Designing a minibinder for a DUF5615 family PIN-like protein

A phenylalanine stands out from a helix of the target, a DUF5615 family PIN-like protein from Pseudomonadota, with a leucine beside it and charged residues all around. A 94-residue minibinder is modelled against this site. The structures and outcomes described here all come from computation, and nothing has been measured.

Target sequence: MKPPLLVNENFPAPALKRLRAAGFDVVAVTENMPGASDRVVLERARELGRWLVTFDRDYGELVFLHELQPPPAIVFIRQAPVPPDAPAEWLTSLLSDPALQAGYFITLGSKTIRRRALPQVA

Starting binder: HLTRKEIYLNRFLGFLKNNYEEIVEDFKISDKFDIESLEYVIKAVKKAKKWIRLIFELRGELLTEENKKTLREWMKKLKEMEKILEEKVKEKKQ

The predicted pose of the binder on its target:
Amino acid sequence: MKPPLLVNENFPAPALKRLRAAGFDVVAVTENMPGASDRVVLERARELGRWLVTFDRDYGELVFLHELQPPPAIVFIRQAPVPPDAPAEWLTSLLSDPALQAGYFITLGSKTIRRRALPQVA
Amino acid sequence: HLTRKEIYLNRFLGFLKNNYEEIVEDFKISDKFDIESLEYVIKAVKKAKKWIRLIFELRGELLTEENKKTLREWMKKLKEMEKILEEKVKEKKQ
């Protein structure tokens, strides 16, 4: 699947270029909202219906502890982006899984993928 | 009948558990890590410790005794792992 993505400020430019060349629809914080706070980034991903891609674990705190409304999914990459374009390959591999669904906080590690249901407003 | 705060707490405890388990797995193989990878795990340890403190501070009245016991055990292990990881970084910088 190729959900529309929003990549956070620390997403490497070579990976962004590679994702776009692979046909992903990607909005980048560095291009559209430089310096935006995590709350603003989260809210924008939700408003645009985009899956938020981040290297920052703090988005879990925002949605689970501080109860902010989540976007359709959050992908937390728990690997250093070495080489800088590697996250494009990791995301392409993750998103090719036909069982993958919206509605999760997804932790993408080097050996494991973990999922935690995003909160729903009752 | 769970309150909104109780529902979110339970979800956050699950999120924290996932983070803790990831740290433990990284720690088990940390002898193979370079400095950058070790520092990444140390940052994750510090974040998990912060979250445990926040849970007690902000939602302590909602924690069961079993929750408190588990969180205290995790805090102890996180402190032990942090010390060991910091020593590994120090040794590699020599």

The binder's first helix runs across the target's Phe64, while its second helix reaches the target's Arg57 and Leu65. Each design mutates the parent sequence, meaning the best binder so far, and is compared with it.

Problem: In the binder's first helix, Phe15 rests against the target's Gly60, Phe64 and Phe105. What does F15H do?

Solution: The design is predicted to bind far worse, and the parent sequence stays. No reliable binding position emerges, so the new contacts cannot be read. Histidine is smaller and more polar than phenylalanine, which may weaken hydrophobic packing that the starting binder depends on.

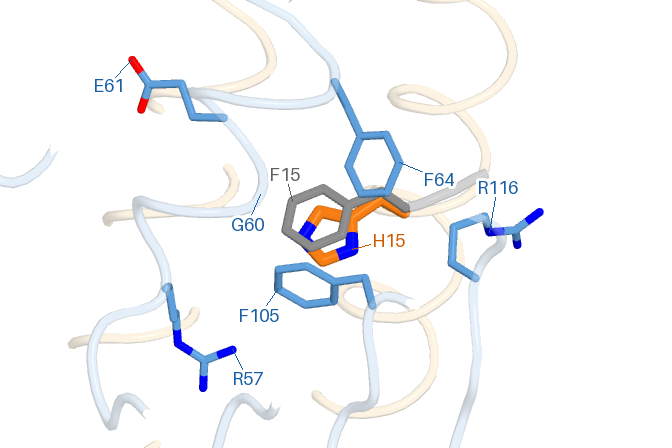
F15H near the target's Gly60, Phe64 and Phe105, with the old side chain gray, the new one orange and target residues blue. Dashes in these pictures mark polar contacts in a single prediction; the discussion ignores those that don't recur across predictions.

Problem: One turn along, the binder's Asn19 forms a hydrogen bond with the target's Arg57. How does N19F fare?

Solution: N19F is expected to hurt and is dropped. The model again cannot place the binder with confidence. One possible reason is that a phenyl ring has no oxygen to accept the arginine's hydrogen bond.

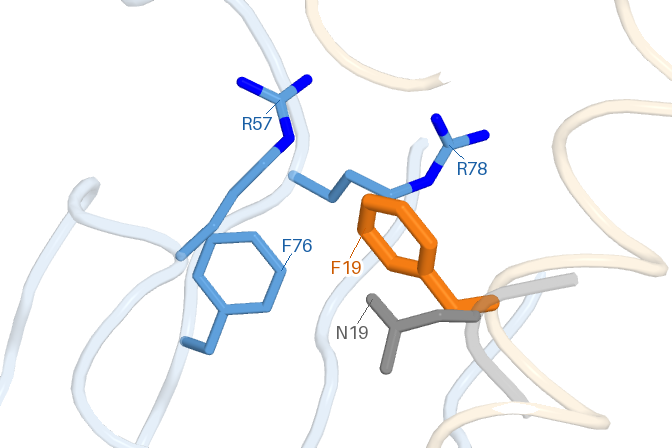
N19F with the target's Arg57, Phe76 and Arg78.

Problem: Asn18, also in the binder's first helix, touches the target's Arg114 and hydrogen bonds to its Arg116. What follows from N18D?

Solution: This design is predicted to bind better and becomes the parent sequence. Asp18 keeps the contact with Arg114 and forms salt bridges with both arginines. Aspartate has nearly the shape of asparagine, so the gain probably comes from its negative charge.

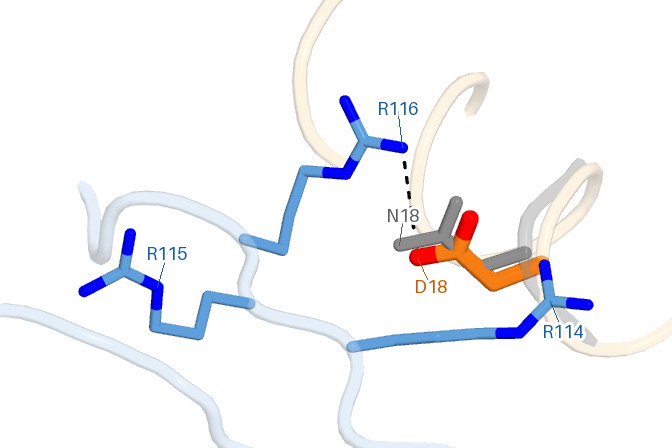
N18D beside the target's Arg114 and Arg116.

Problem: With Asp18 in place, the binder's Phe15 still lies on the target's Gly60, Phe64 and Phe105. What is the effect of F15H here?

Solution: It is predicted to be harmless but no help, so it is not kept. His15 touches the same target residues, and the binder's Phe12 gains contact with the target's Glu61. The salt bridges from Asp18 may steady the helix enough to tolerate the change.

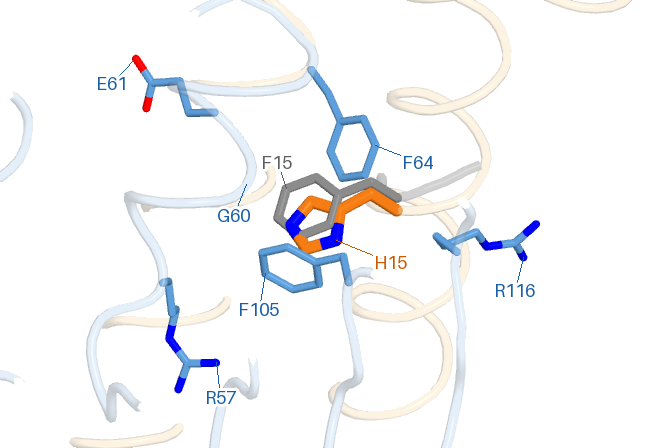
F15H among the target's Gly60, Glu61, Phe64 and Phe105.

Problem: The binder's Asp18 pairs with the target's Arg114 and Arg116. What happens with D18S?

Solution: Binding is predicted to be worse, and Asp18 stays. Ser18 manages only a hydrogen bond to Arg116, although the binder's Phe12 picks up the target's Gly60 and Glu61. Both neutral residues tried at position 18 trail aspartate, which again points to charge.

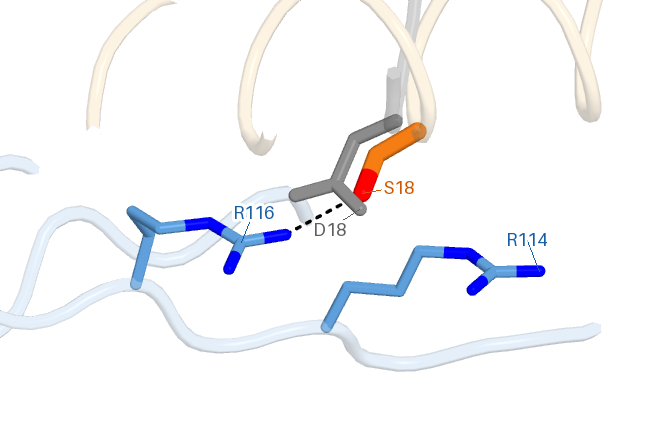
D18S with the target's Arg114 and Arg116.

Problem: From the binder's second helix, Arg59 lies against the target's Leu65, hydrogen bonds to its backbone and forms a salt bridge with the target's Glu67. How does R59Y compare?

Solution: The mutation is predicted to be harmful and is set aside. Tyr59 still touches Leu65 but makes neither polar interaction, and the binder's Lys5 also loses its bridge to Glu67. Packing alone seems a poor substitute for a long, positive side chain here.

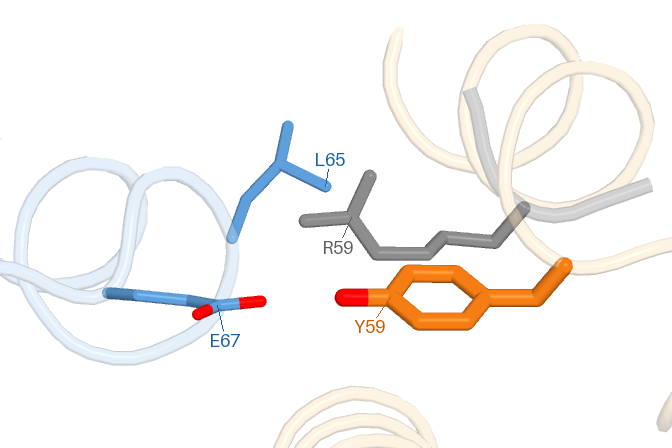
R59Y next to the target's Leu65 and Glu67.

Problem: Early in the binder's first helix, Tyr8 sits against the target's Phe64, Glu67 and Pro119. What does Y8R bring?

Solution: The design is predicted to bind worse, leaving the parent sequence unchanged. Arg8 keeps Pro119, loses Phe64 and forms a salt bridge with Glu67, while the binder's Arg4 and Lys5 lose theirs. The new arginine appears to compete for a glutamate that already has partners.

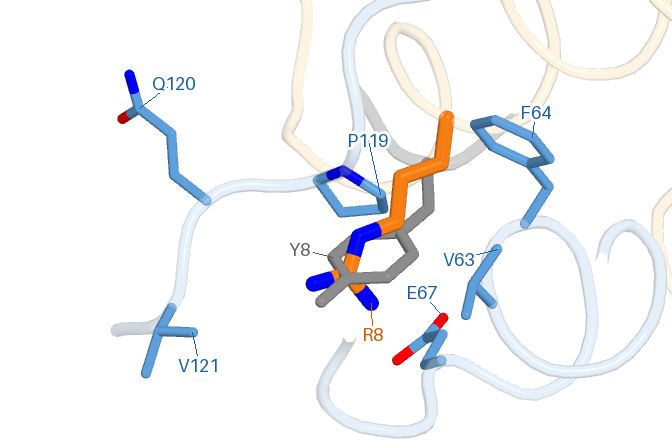
Y8R near the target's Phe64, Glu67 and Pro119.

Problem: The binder's Asn19 still offers its hydrogen bond to the target's Arg57. What comes of N19E?

Solution: N19E is expected to help and joins N18D in the parent sequence. Glu19 lies against the target's Arg57 and Arg78 and forms salt bridges with both, while the binder's Phe12 gains the target's Glu61. Extra reach and a negative charge probably suit this pair of arginines.

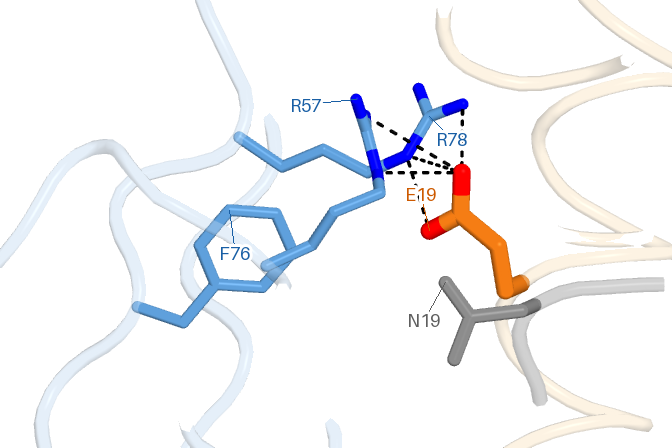
N19E with the target's Arg57, Phe76 and Arg78.

Problem: The binder's Glu19 now links the target's Arg57 and Arg78. What is the result of E19L?

Solution: Predicted binding is worse, so Glu19 remains. Leu19 touches only Arg57. The binder's Glu22 takes over the salt bridges to both arginines but gives up its hydrogen bond to the target's Thr112, and the binder's Tyr40 and Lys47 lose interactions with Arg57. Taken with N19F, this suggests that hydrophobic side chains fit poorly here.

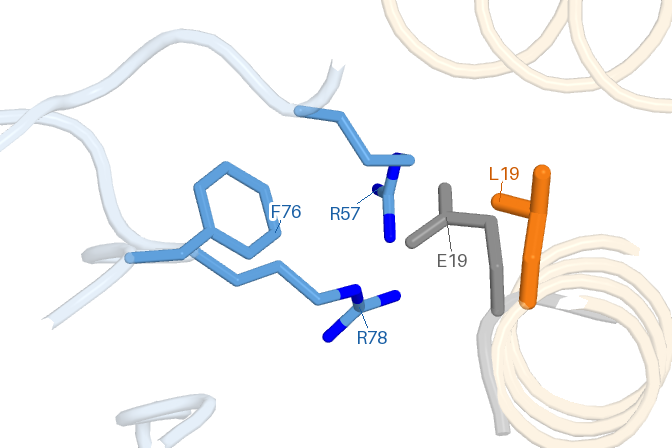
E19L facing the target's Arg57 and Arg78.

Problem: Return to the binder's Tyr8, which touches the target's Phe64, Glu67 and Pro119. How does Y8L turn out?

Solution: It is predicted to make little difference, and Tyr8 stays. Leu8 retains Glu67 and Pro119 but loses Phe64, while the binder's Arg11 gains the target's Ala117. Since leucine and arginine both give up Phe64, the cost of Y8R more likely comes from its charge.

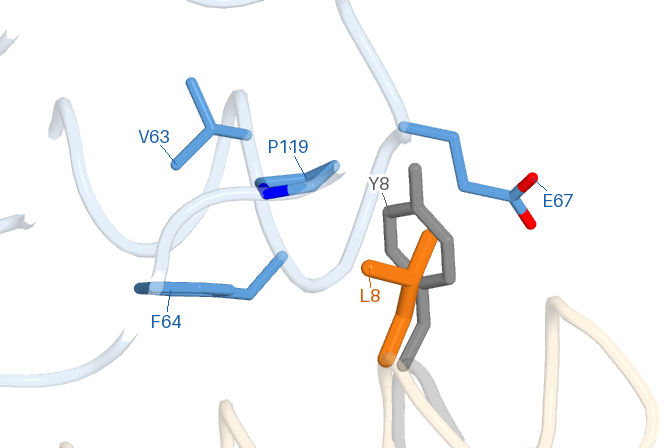
Y8L near the target's Phe64, Glu67 and Pro119.

Problem: The parent sequence carries N18D+N19E, and its Phe15 contacts the target's Gly60, Phe64 and Phe105. What does F15H do in this setting?

Solution: Here the design is predicted to bind better, and His15 is carried forward. It has the same neighbors as phenylalanine, and the binder's Tyr40 gains packing against the target's Arg57. These contacts do not clearly explain the gain. One mutation has gone from very harmful to neutral to helpful in the predictions as acidic residues accumulate nearby, so its value seems to depend on the surrounding sequence.

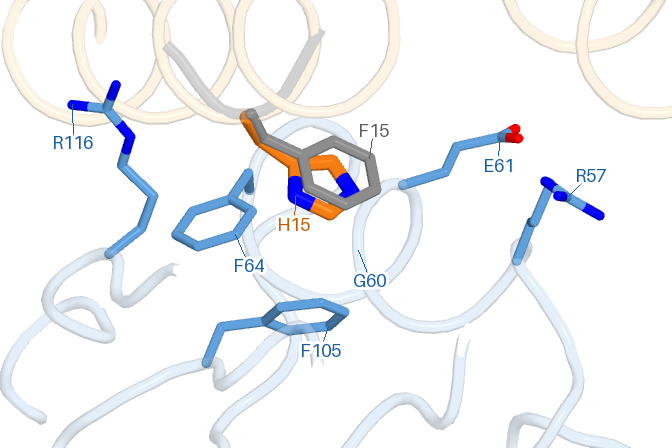
F15H with the target's Arg57, Gly60, Phe64 and Phe105.

Problem: Farther along the binder's first helix, Glu22 lies against the target's Arg78 and Arg114, with a salt bridge to the latter and a hydrogen bond to the target's Thr112. What about E22L?

Solution: The change is predicted to be harmless, with no gain, and is not adopted. Leu22 loses the polar interactions but still touches both arginines, and the binder's Glu21 gains packing against Arg114. With other acidic residues close by, this charge may be dispensable.

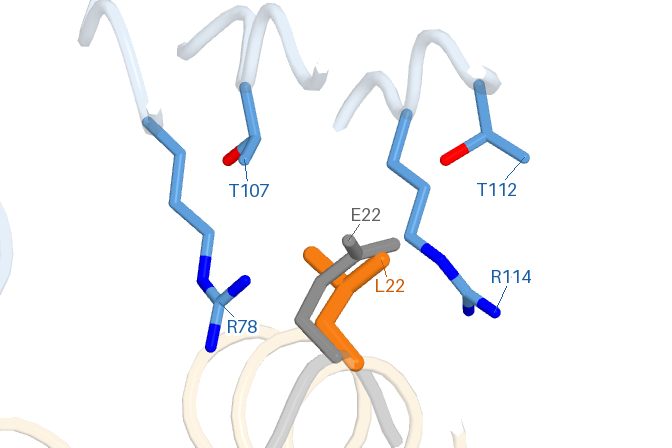
E22L beside the target's Arg78, Thr112 and Arg114.

Problem: Phe12, in the binder's first helix, covers the target's Glu61, Phe64 and Leu65. How does F12I affect the complex?

Solution: The design is predicted to bind far worse and is discarded. Ile12 keeps Phe64 and Leu65 but no longer reaches Glu61. The binder's Trp51 gains Leu65, yet its Tyr8 loses Phe64, and its Arg4 and Lys5 lose their salt bridges to the target's Glu67. The broad, flat ring probably seats this end of the helix in a way that a branched side chain cannot.

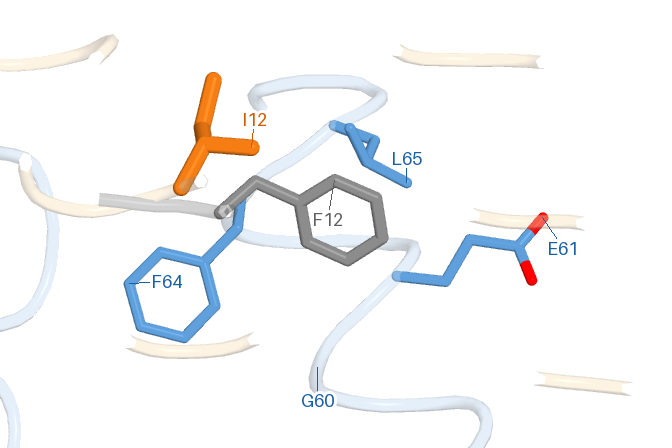
F12I against the target's Glu61, Phe64 and Leu65.

Problem: Next door, the binder's Arg11 touches the target's Phe64 and Ala117 and hydrogen bonds to the backbone of its Leu118. What is the outcome of R11G?

Solution: R11G is predicted to be helpful and enters the parent sequence. Gly11 only grazes the target's Phe64 and Arg116. The binder's Tyr8 gains the target's Val63 and its Glu19 packs against Arg57, though its Lys50 loses a salt bridge to the target's Glu61. Removing a bulky, positive side chain may let the helix settle near the target's arginines, but the contacts leave the cause uncertain.

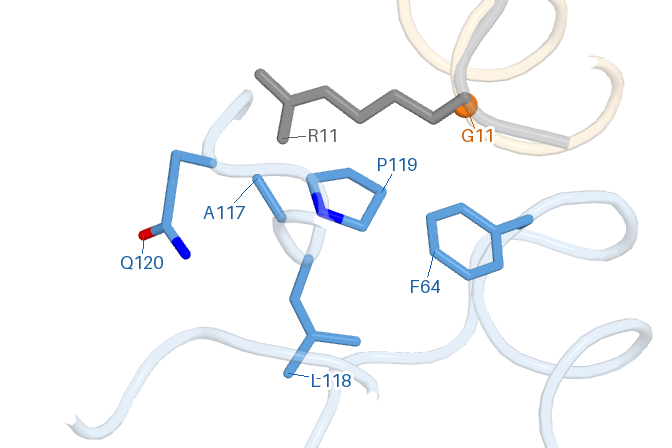
R11G near the target's Phe64, Ala117 and Leu118.

Problem: In the binder's second helix, Ala44 makes only faint contact with the target's Arg57 and Arg78. What does A44V do?

Solution: A44V is expected to hurt badly, so Ala44 stays. Val44 presses against Arg57, while the binder's Glu19 loses its packing there and its Tyr40 loses packing with both arginines. The binder's Glu22 does gain a salt bridge to Arg78. The extra bulk probably crowds a closely fitted cluster.

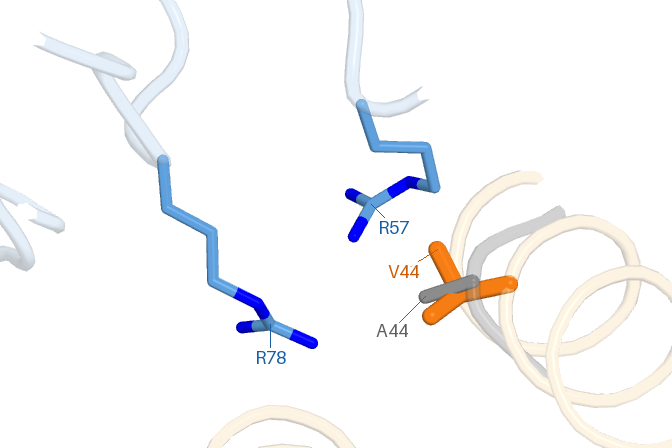
A44V with the target's Arg57 and Arg78.

Problem: Gly14, in the binder's first helix, hydrogen bonds through its backbone to the target's Arg116. What follows from G14W?

Solution: This design is predicted to bind worse and is not kept. Trp14 and the binder's Asp18 both pack against Arg116, but the backbone hydrogen bond disappears. The large ring may block the close approach that glycine allows.

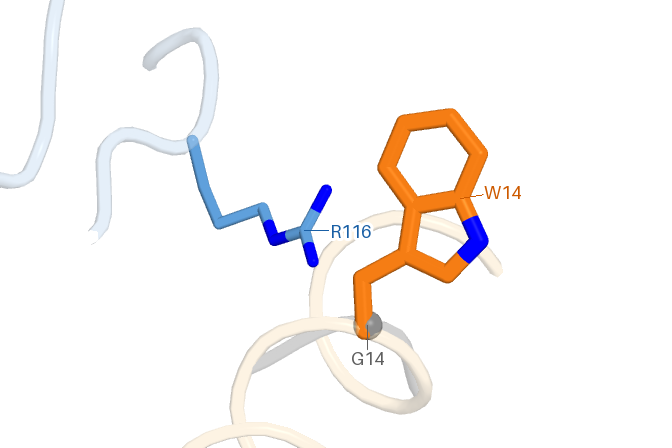
G14W next to the target's Arg116.

Problem: From the binder's second helix, Tyr40 lies against the target's Arg57 and Arg78 and hydrogen bonds to Arg57. How does Y40L fare?

Solution: The mutation is predicted to be harmful, and Tyr40 is retained. Leu40 makes no lasting contact with the target. The binder's Glu19 loses its packing on Arg57, although its Glu22 gains a salt bridge to Arg78. Leucine probably lacks the reach, as well as the hydroxyl, to hold these arginines.

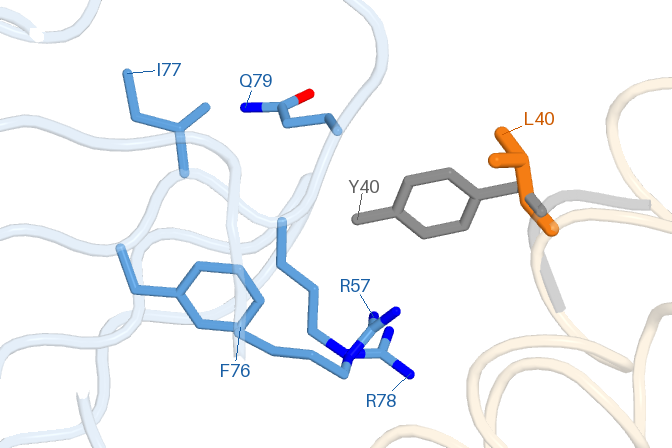
Y40L near the target's Arg57 and Arg78.

The best design overall carries R11G+F15H+N18D+N19E. It is predicted to bind far better than the starting binder, and its interface is modelled with confidence.

Final binder: HLTRKEIYLNGFLGHLKDEYEEIVEDFKISDKFDIESLEYVIKAVKKAKKWIRLIFELRGELLTEENKKTLREWMKKLKEMEKILEEKVKEKKQ

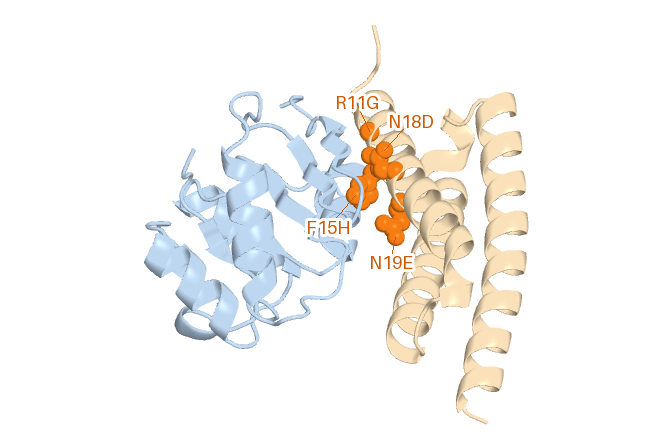
The whole final complex, with the target pale blue, the binder pale orange and the side chains that differ from the start as orange spheres.

Against this target, the predictions favor a hydrophobic center with matching charges on either side. The binder's Phe12 covers the target's Phe64 and Leu65, and isoleucine is a poor replacement. Binder position 8 accepts tyrosine or leucine, while position 15 favors histidine only once Asp18 and Glu19 are both present.

On one side, the target's arginines favor acidic partners: aspartate at binder position 18 for Arg114 and Arg116, and glutamate at 19 for Arg57 and Arg78, supported by the binder's Tyr40. Position 22 can do without its charge. On the other side, the target's Glu67 pairs with the binder's Arg4, Lys5 and Arg59.

The predictions also favor leaving room, with glycine at binder positions 11 and 14 and alanine at 44. They argue against added bulk at 14 or 44, hydrophobic residues at 19, and a competing arginine at 8, where a new salt bridge comes at the expense of those already in place.